Side-chain preferences of a minibinder against a HicB-like antitoxin domain

The surface covered by the binder lies on a HicB-like antitoxin domain-containing protein from Lactobacillales. It comprises a strand with nearby loops, a helix bearing both hydrophobic and acidic side chains, and a tyrosine-containing segment toward the C-terminus. All structures and outcomes here are computed rather than measured, and real binding may differ.

Target sequence: MLFYLAVFTQGERYITVTFPDIPSAITQGKTQEEALEMAQEVLGFALEDYEKYPKASDIVELQKQHPESTIAVIGIDMAAYNRRYHSKKAPNPFD

Starting sequence of the 79-residue helical binder: QKYKFLGKIAFDEMKPFMEKKGVSEEKLKAFEKEIDEAVAEGLEPKAQLMILLQLARSVGLGDEARKVMRKYYDLAKKQ

The binder's second helix and following loop face target Arg13, Tyr14 and the strand from Ile26 to Gln28. Its third helix crosses target Met38, Glu41 and Val42, and its fourth meets target Phe45, Glu48 and Asp49. Each mutant is made from and compared with the working design, the best sequence so far. Mutations always refer to the binder.

The first mutant is L43G/D74G. Binder Leu43, in the loop, packs against target Tyr14 and Gln28, while binder Asp74 lies near the like-charged target Asp49. With these mutations, predicted binding weakens, and no reliable pose emerges. Lost packing or a glycine-destabilized helix may outweigh any relief of repulsion.

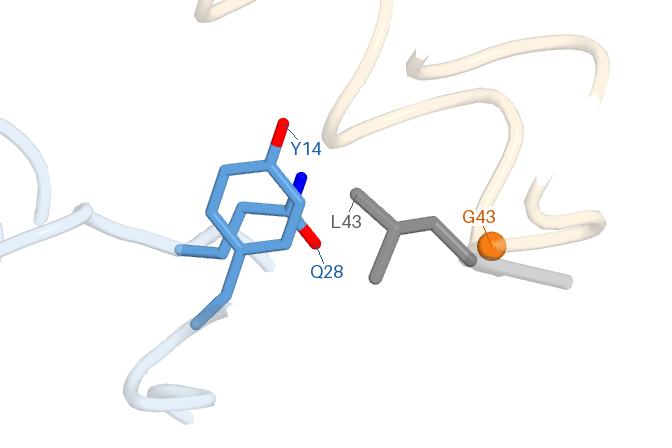
L43G beside target Tyr14 and Gln28, with the old side chain gray, the new residue orange and target residues blue. Only one of the repeated predictions is pictured each time, with dashes for its possible hydrogen bonds; the text goes by what most predictions agree on, which may be fewer bonds.

E34K/L43I changes the same leucine along with binder Glu34, which only grazes target Lys30. The pair probably impairs recognition of the target. The complex cannot be placed with confidence, so repulsion from Lys30 and poor fit of the branched isoleucine remain conjectures.

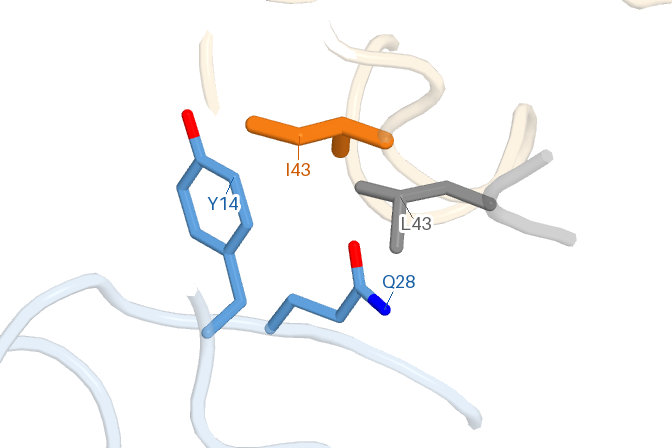
L43I with target Tyr14 and Gln28.

In E41Y/M50L, binder Glu41 starts against target Arg13 and Tyr14, near Glu12, and binder Met50 against target Thr27, Met38, Glu41 and Val42. The mutant appears to compromise predicted binding, and its pose is uncertain. Leucine may lack methionine's reach, although the tyrosine could also be responsible.

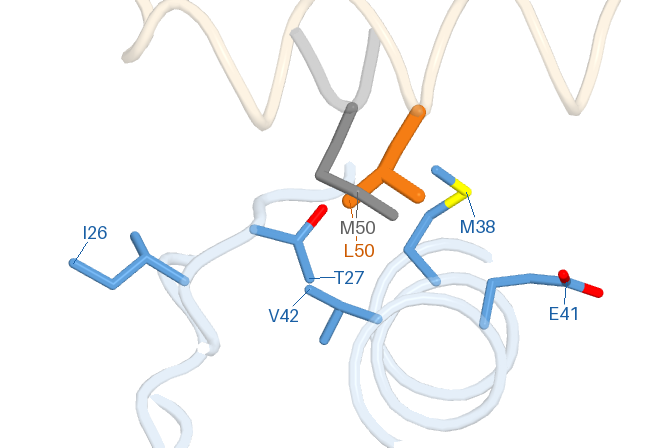
M50L with target Ile26, Thr27, Met38, Glu41 and Val42.

E34M alone replaces the glutamate at the fringe of target Lys30. The binder's hold is expected to loosen, again without a dependable pose. So marginal a contact does not explain the result, but it shows that a change here can be costly by itself.

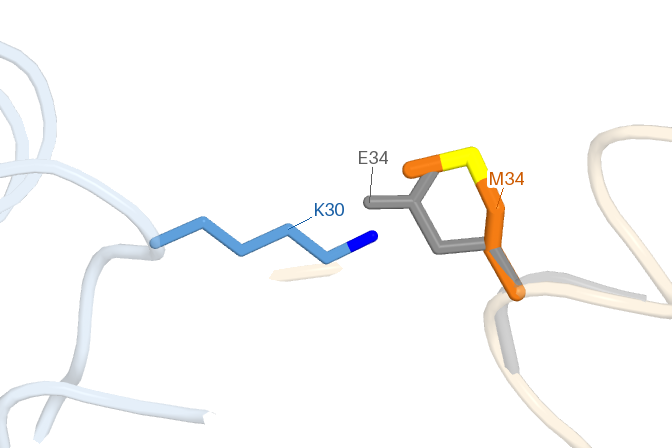
E34M, laid onto the earlier design's pose, beside target Lys30.

D63H/R66H alters the fourth helix. Binder Asp63 scarcely reaches target Tyr85, whereas binder Arg66 forms salt bridges with target Glu41 and Glu48 and contacts Phe45, Tyr81 and Tyr85. This mutant likely ranks above the starting sequence as a binder, and becomes the working design. Both histidines pack against Tyr85, and His66 retains Phe45 while hydrogen bonding to Glu48 and Tyr81. Polar rings may suit this aromatic patch well enough to offset the lost salt bridges.

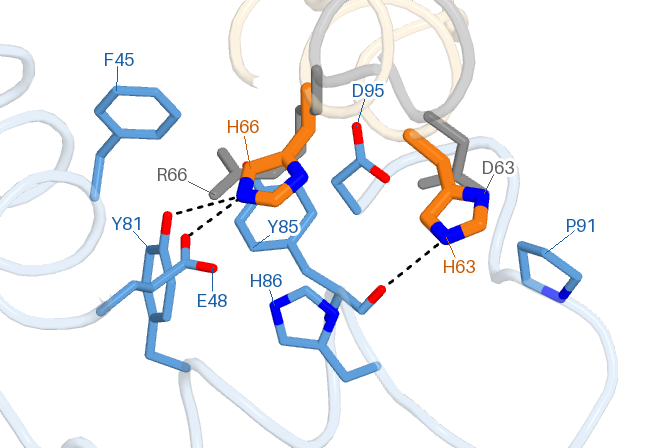
D63H/R66H among target Phe45, Glu48, Tyr81 and Tyr85.

L28I/Y73S changes binder Leu28, which has no persistent target contact, and binder Tyr73, which hydrogen bonds to target Ser24 and lies against Phe45. Predicted binding holds steady, and the working design is kept. Ser73 still touches Phe45 and Ile28 stays clear of the target, suggesting that the bonds to Ser24 are dispensable.

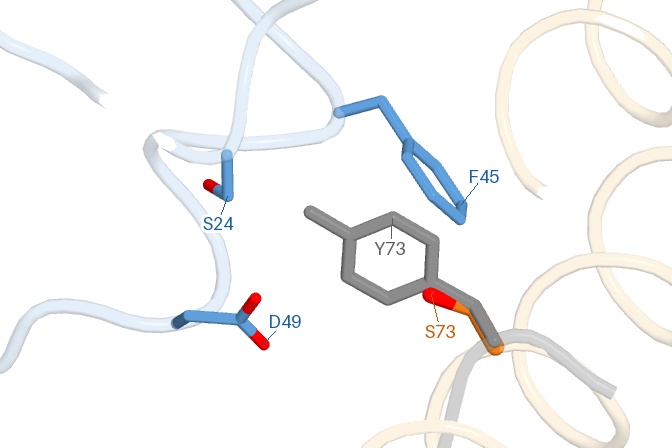
Y73S with target Ser24, Phe45 and Asp49.

In E34Q/G62R, binder Glu34 now starts from a salt bridge with target Lys30, and binder Gly62 lies just within reach of target Tyr85 and Asp95. The pair probably impairs recognition. Gln34 loses the bridge, while Arg62 gains packing and a bridge to Asp95 but approaches target Arg84. Either the lost attraction or the new repulsion could be responsible.

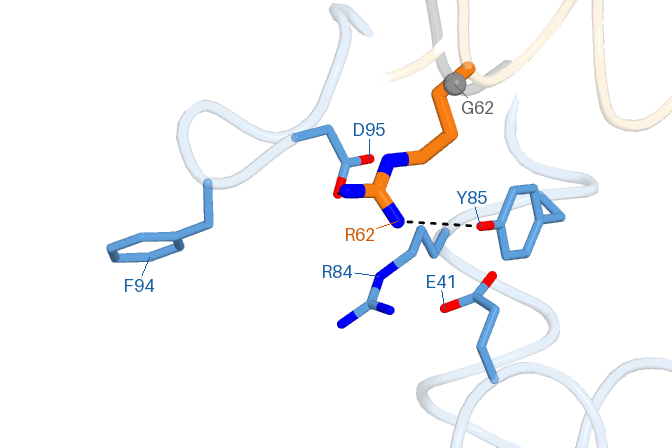
G62R near target Arg84, Tyr85 and Asp95.

H63D reverts the histidine that packs against target Tyr85, leaving binder His66 in place. It appears to compromise modelled binding severely. The aspartate makes only glancing contact with target Arg84 and Tyr85. This single mutation shows that His63 matters alongside His66, plausibly through ring packing.

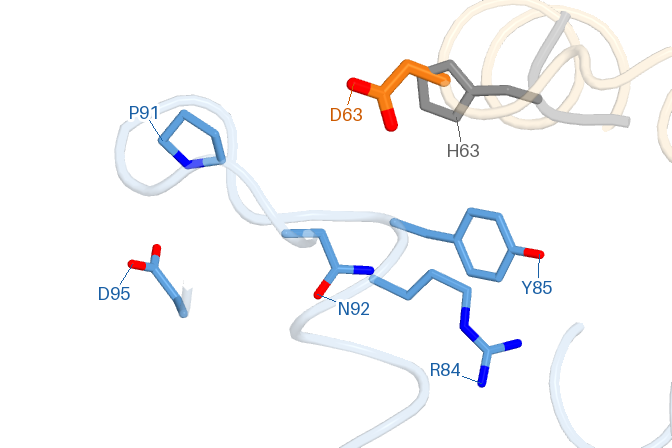
H63D near target Arg84, Tyr85 and Asp95.

E44K/M50T replaces binder Glu44, which brushes target Ile26, and binder Met50, which spans the target's strand and helix. The hold is predicted to loosen. Lys44 packs against Ile26, and Thr50 hydrogen bonds to target Thr27 and Gln28 but no longer reaches Met38, Glu41 or Val42. Polar bonds to the strand may be a poor exchange for hydrophobic burial.

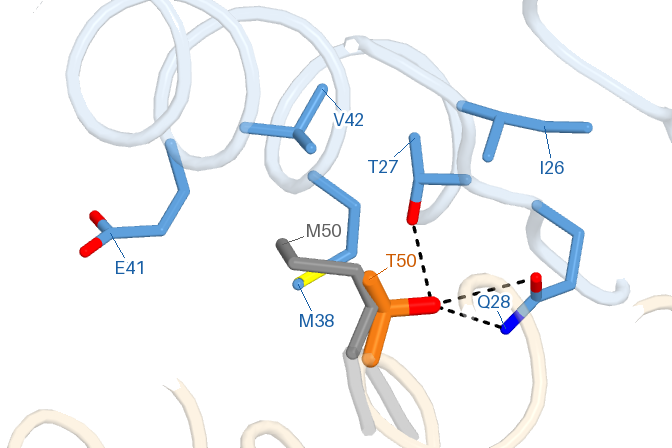
M50T with target Thr27, Gln28, Met38, Glu41 and Val42.

Q54K/Y73K changes binder Gln54, which hydrogen bonds to target Glu34 and packs against Met38, and binder Tyr73, which contacts target Ser24 and Phe45. The mutant likely ranks far above the working design as a binder, and replaces it. Lys54 forms a salt bridge with target Glu34 and keeps Met38. Lys73 bridges to target Asp49, packs against Phe45 and hydrogen bonds to its backbone. Both seem to suit a helix with acids beside hydrophobic residues, though their contributions cannot be separated.

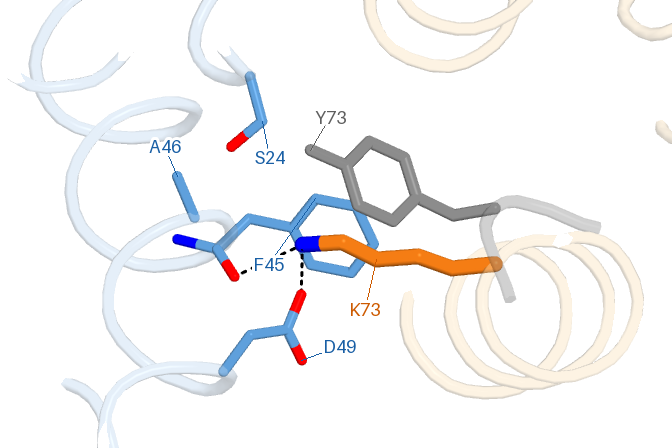
Y73K with target Ser24, Phe45 and Asp49.

K54Q/L75K removes the lysine paired with target Glu34 and changes binder Leu75, which makes no lasting target contact. Predicted binding weakens sharply. Gln54 retains only Met38, and Lys75 stays off the interface. The lost salt bridge is a plausible cause, but replacing the leucine could also disturb the binder's fold.

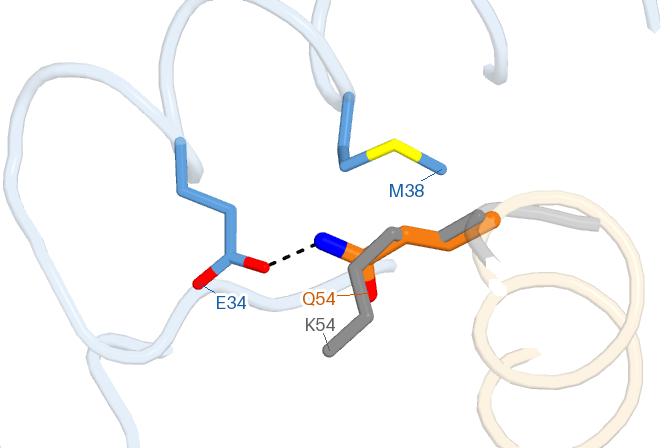
K54Q with target Glu34 and Met38.

E41Y/E44Y replaces binder Glu41, now bridged to target Arg13 and packed against Tyr14, and binder Glu44, at the edge of target Ile26. The pair probably impairs recognition. Tyr41 keeps its packing and bonds to the Arg13 backbone, while Tyr44 engages target Ile26 and Gln28. However, the pose shifts and binder Met50 loses target Thr27 and Met38, so peripheral bulk may cost central packing.

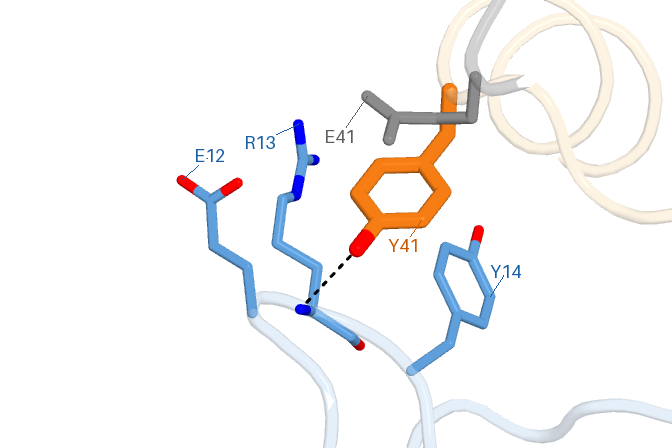
E41Y with target Glu12, Arg13 and Tyr14.

M69K/K73N changes two binder residues resting on target Phe45, of which Lys73 also bridges to Asp49. It appears to compromise predicted binding heavily. Lys69 still meets Phe45, but Asn73 has no stable contact. Losing the bridge and placing a charge against the ring may both contribute.

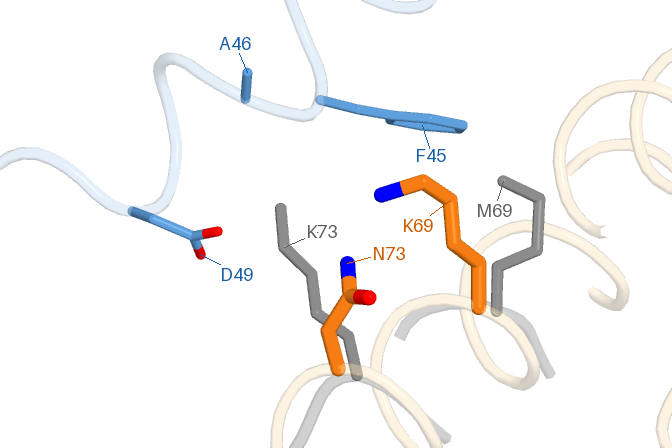
M69K/K73N with target Phe45, Ala46 and Asp49.

A38W/A47R enlarges binder Ala38, which skims target Tyr14, and binder Ala47, whose backbone hydrogen bonds to target Gln28. The hold is expected to loosen greatly. Trp38 packs against Tyr14 and Arg47 engages target Ile26 and Gln28, but binder Glu41 and Leu43 lose Tyr14, and binder Glu37 loses its bridge to target Lys30. The larger side chains seem to displace their neighbors.

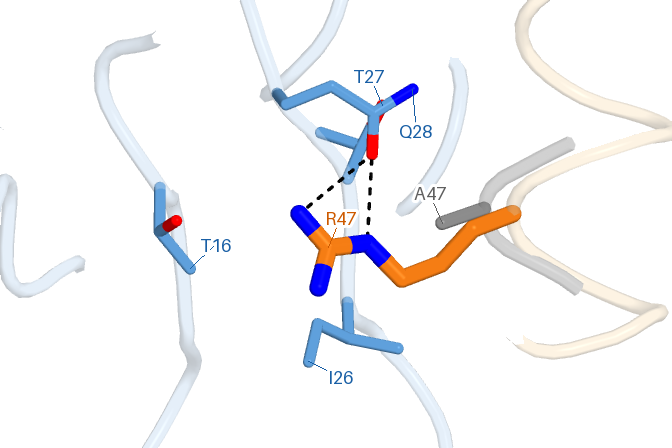
A47R with target Ile26, Thr27 and Gln28.

L43F/L53I changes the loop leucine against target Tyr14 and Gln28, and binder Leu53, which packs against target Glu41. The mutant likely ranks far below the working design as a binder. Phe43 extends to target Gly29 and Lys30, and Ile53 adds Tyr85. Binder Glu41, however, loses its packing against target Arg13 and Tyr14, and Ala47 its backbone bond, perhaps because the ring crowds the loop.

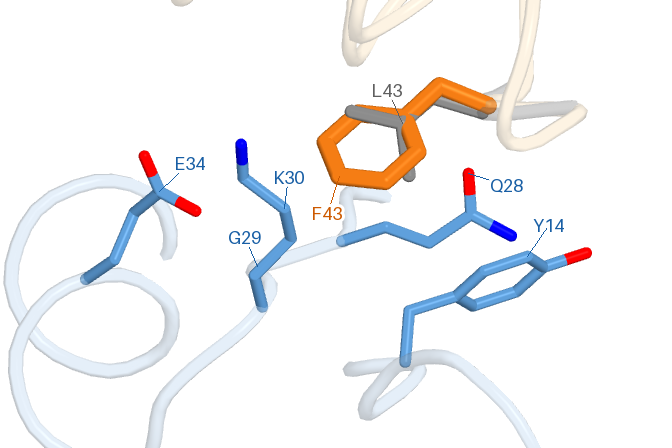
L43F, with the old binder laid onto the new pose, near target Tyr14, Gln28 and Lys30.

L53F changes only the leucine against target Glu41. Predicted binding weakens. The phenylalanine keeps that contact and adds target Tyr85, so the contacts offer no clear explanation.

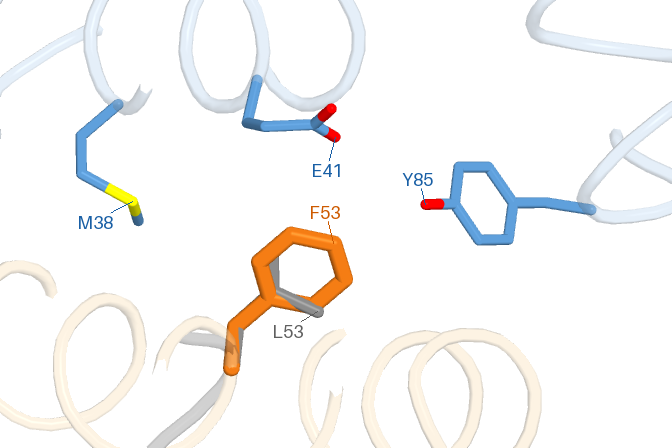
L53F with target Met38, Glu41 and Tyr85.

E37I removes the binder glutamate bridged to target Lys30. It probably leaves recognition intact, and is not carried forward. Ile37 packs against target Arg13 while binder Glu34 takes up the bridge, which may compensate.

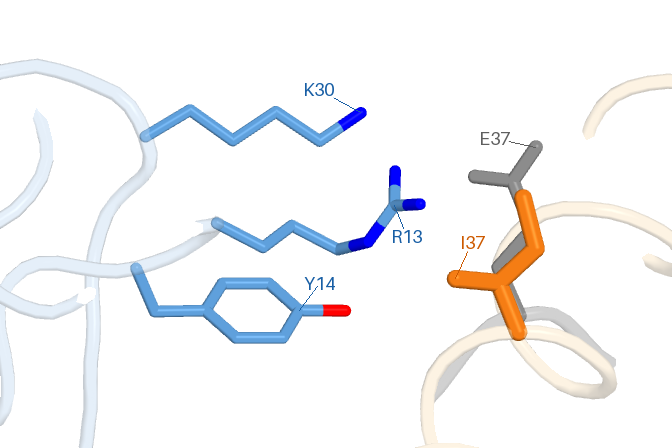
E37I with target Arg13, Tyr14 and Lys30.

E34F/M50K replaces binder Glu34, only just touching target Lys30, and binder Met50, seated among target Thr27, Met38, Glu41 and Val42. It appears to compromise predicted binding drastically, and no credible pose remains. Burying a charge at position 50 would be costly, although position 34 is sensitive on its own.

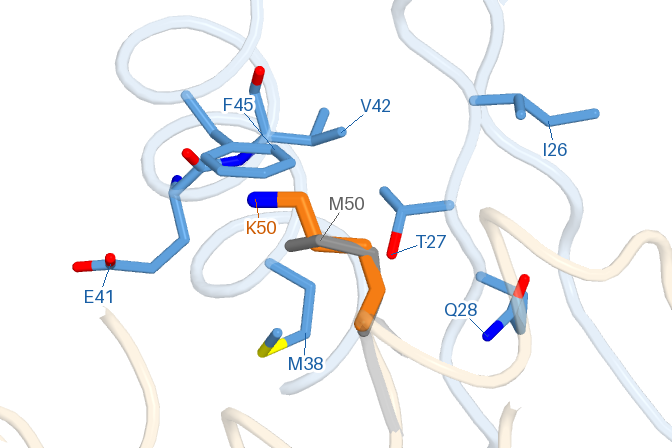
M50K, laid onto the earlier design's pose, near target Thr27, Met38, Glu41 and Val42.

K46M changes binder Lys46, which makes little contact with nearby target Ser24 and Ile26. With methionine present, the hold is predicted to tighten, and the mutant becomes the working design. Met46 packs against both residues and reaches target Val42 and Phe45, while binder Lys73 gains a bridge to target Glu48 and binder Arg70 loses one to Asp49. A flexible, uncharged chain plausibly fills this largely hydrophobic space better than lysine.

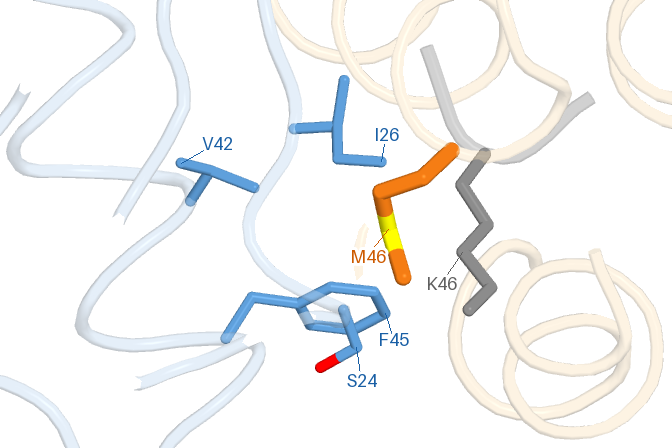
K46M with target Ser24, Ile26, Val42 and Phe45.

The best design overall carries K46M/Q54K/D63H/R66H/Y73K. It has a confidently modelled interface and is predicted to bind far better than the starting design.

Final sequence: QKYKFLGKIAFDEMKPFMEKKGVSEEKLKAFEKEIDEAVAEGLEPMAQLMILLKLARSVGLGHEAHKVMRKYKDLAKKQ

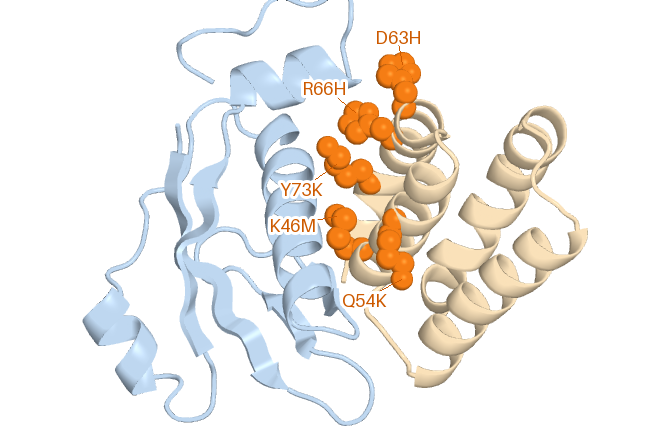
The final complex, with the target pale blue, the binder pale orange and side chains that differ from the start as orange spheres.

For this target, the predictions favor a hydrophobic center flanked by complementary charges. Methionines at binder positions 46 and 50 cover the space between the target's strand and its Met38, Val42 and Phe45, with binder Met69 also against Phe45. Lysines at binder positions 54 and 73 pair with target Glu34, Glu48 and Asp49, supported by binder Arg57, Arg70 and Lys77 along the same acidic helix. Histidines at binder positions 63 and 66 suit the patch around target Tyr85. Single mutations directly support Met46 and His63, whereas the evidence for Met50, His66 and the lysines comes from paired changes.

Near target Arg13, Tyr14 and Lys30, the predictions favor keeping binder Glu34, Glu41 and Leu43, although position 37 tolerates isoleucine. They disfavor shortening or charging binder Met50, replacing Leu53 with phenylalanine, and adding bulk at binder positions 38, 43, 44 and 47, where mutants gain local contacts but lose others already in place.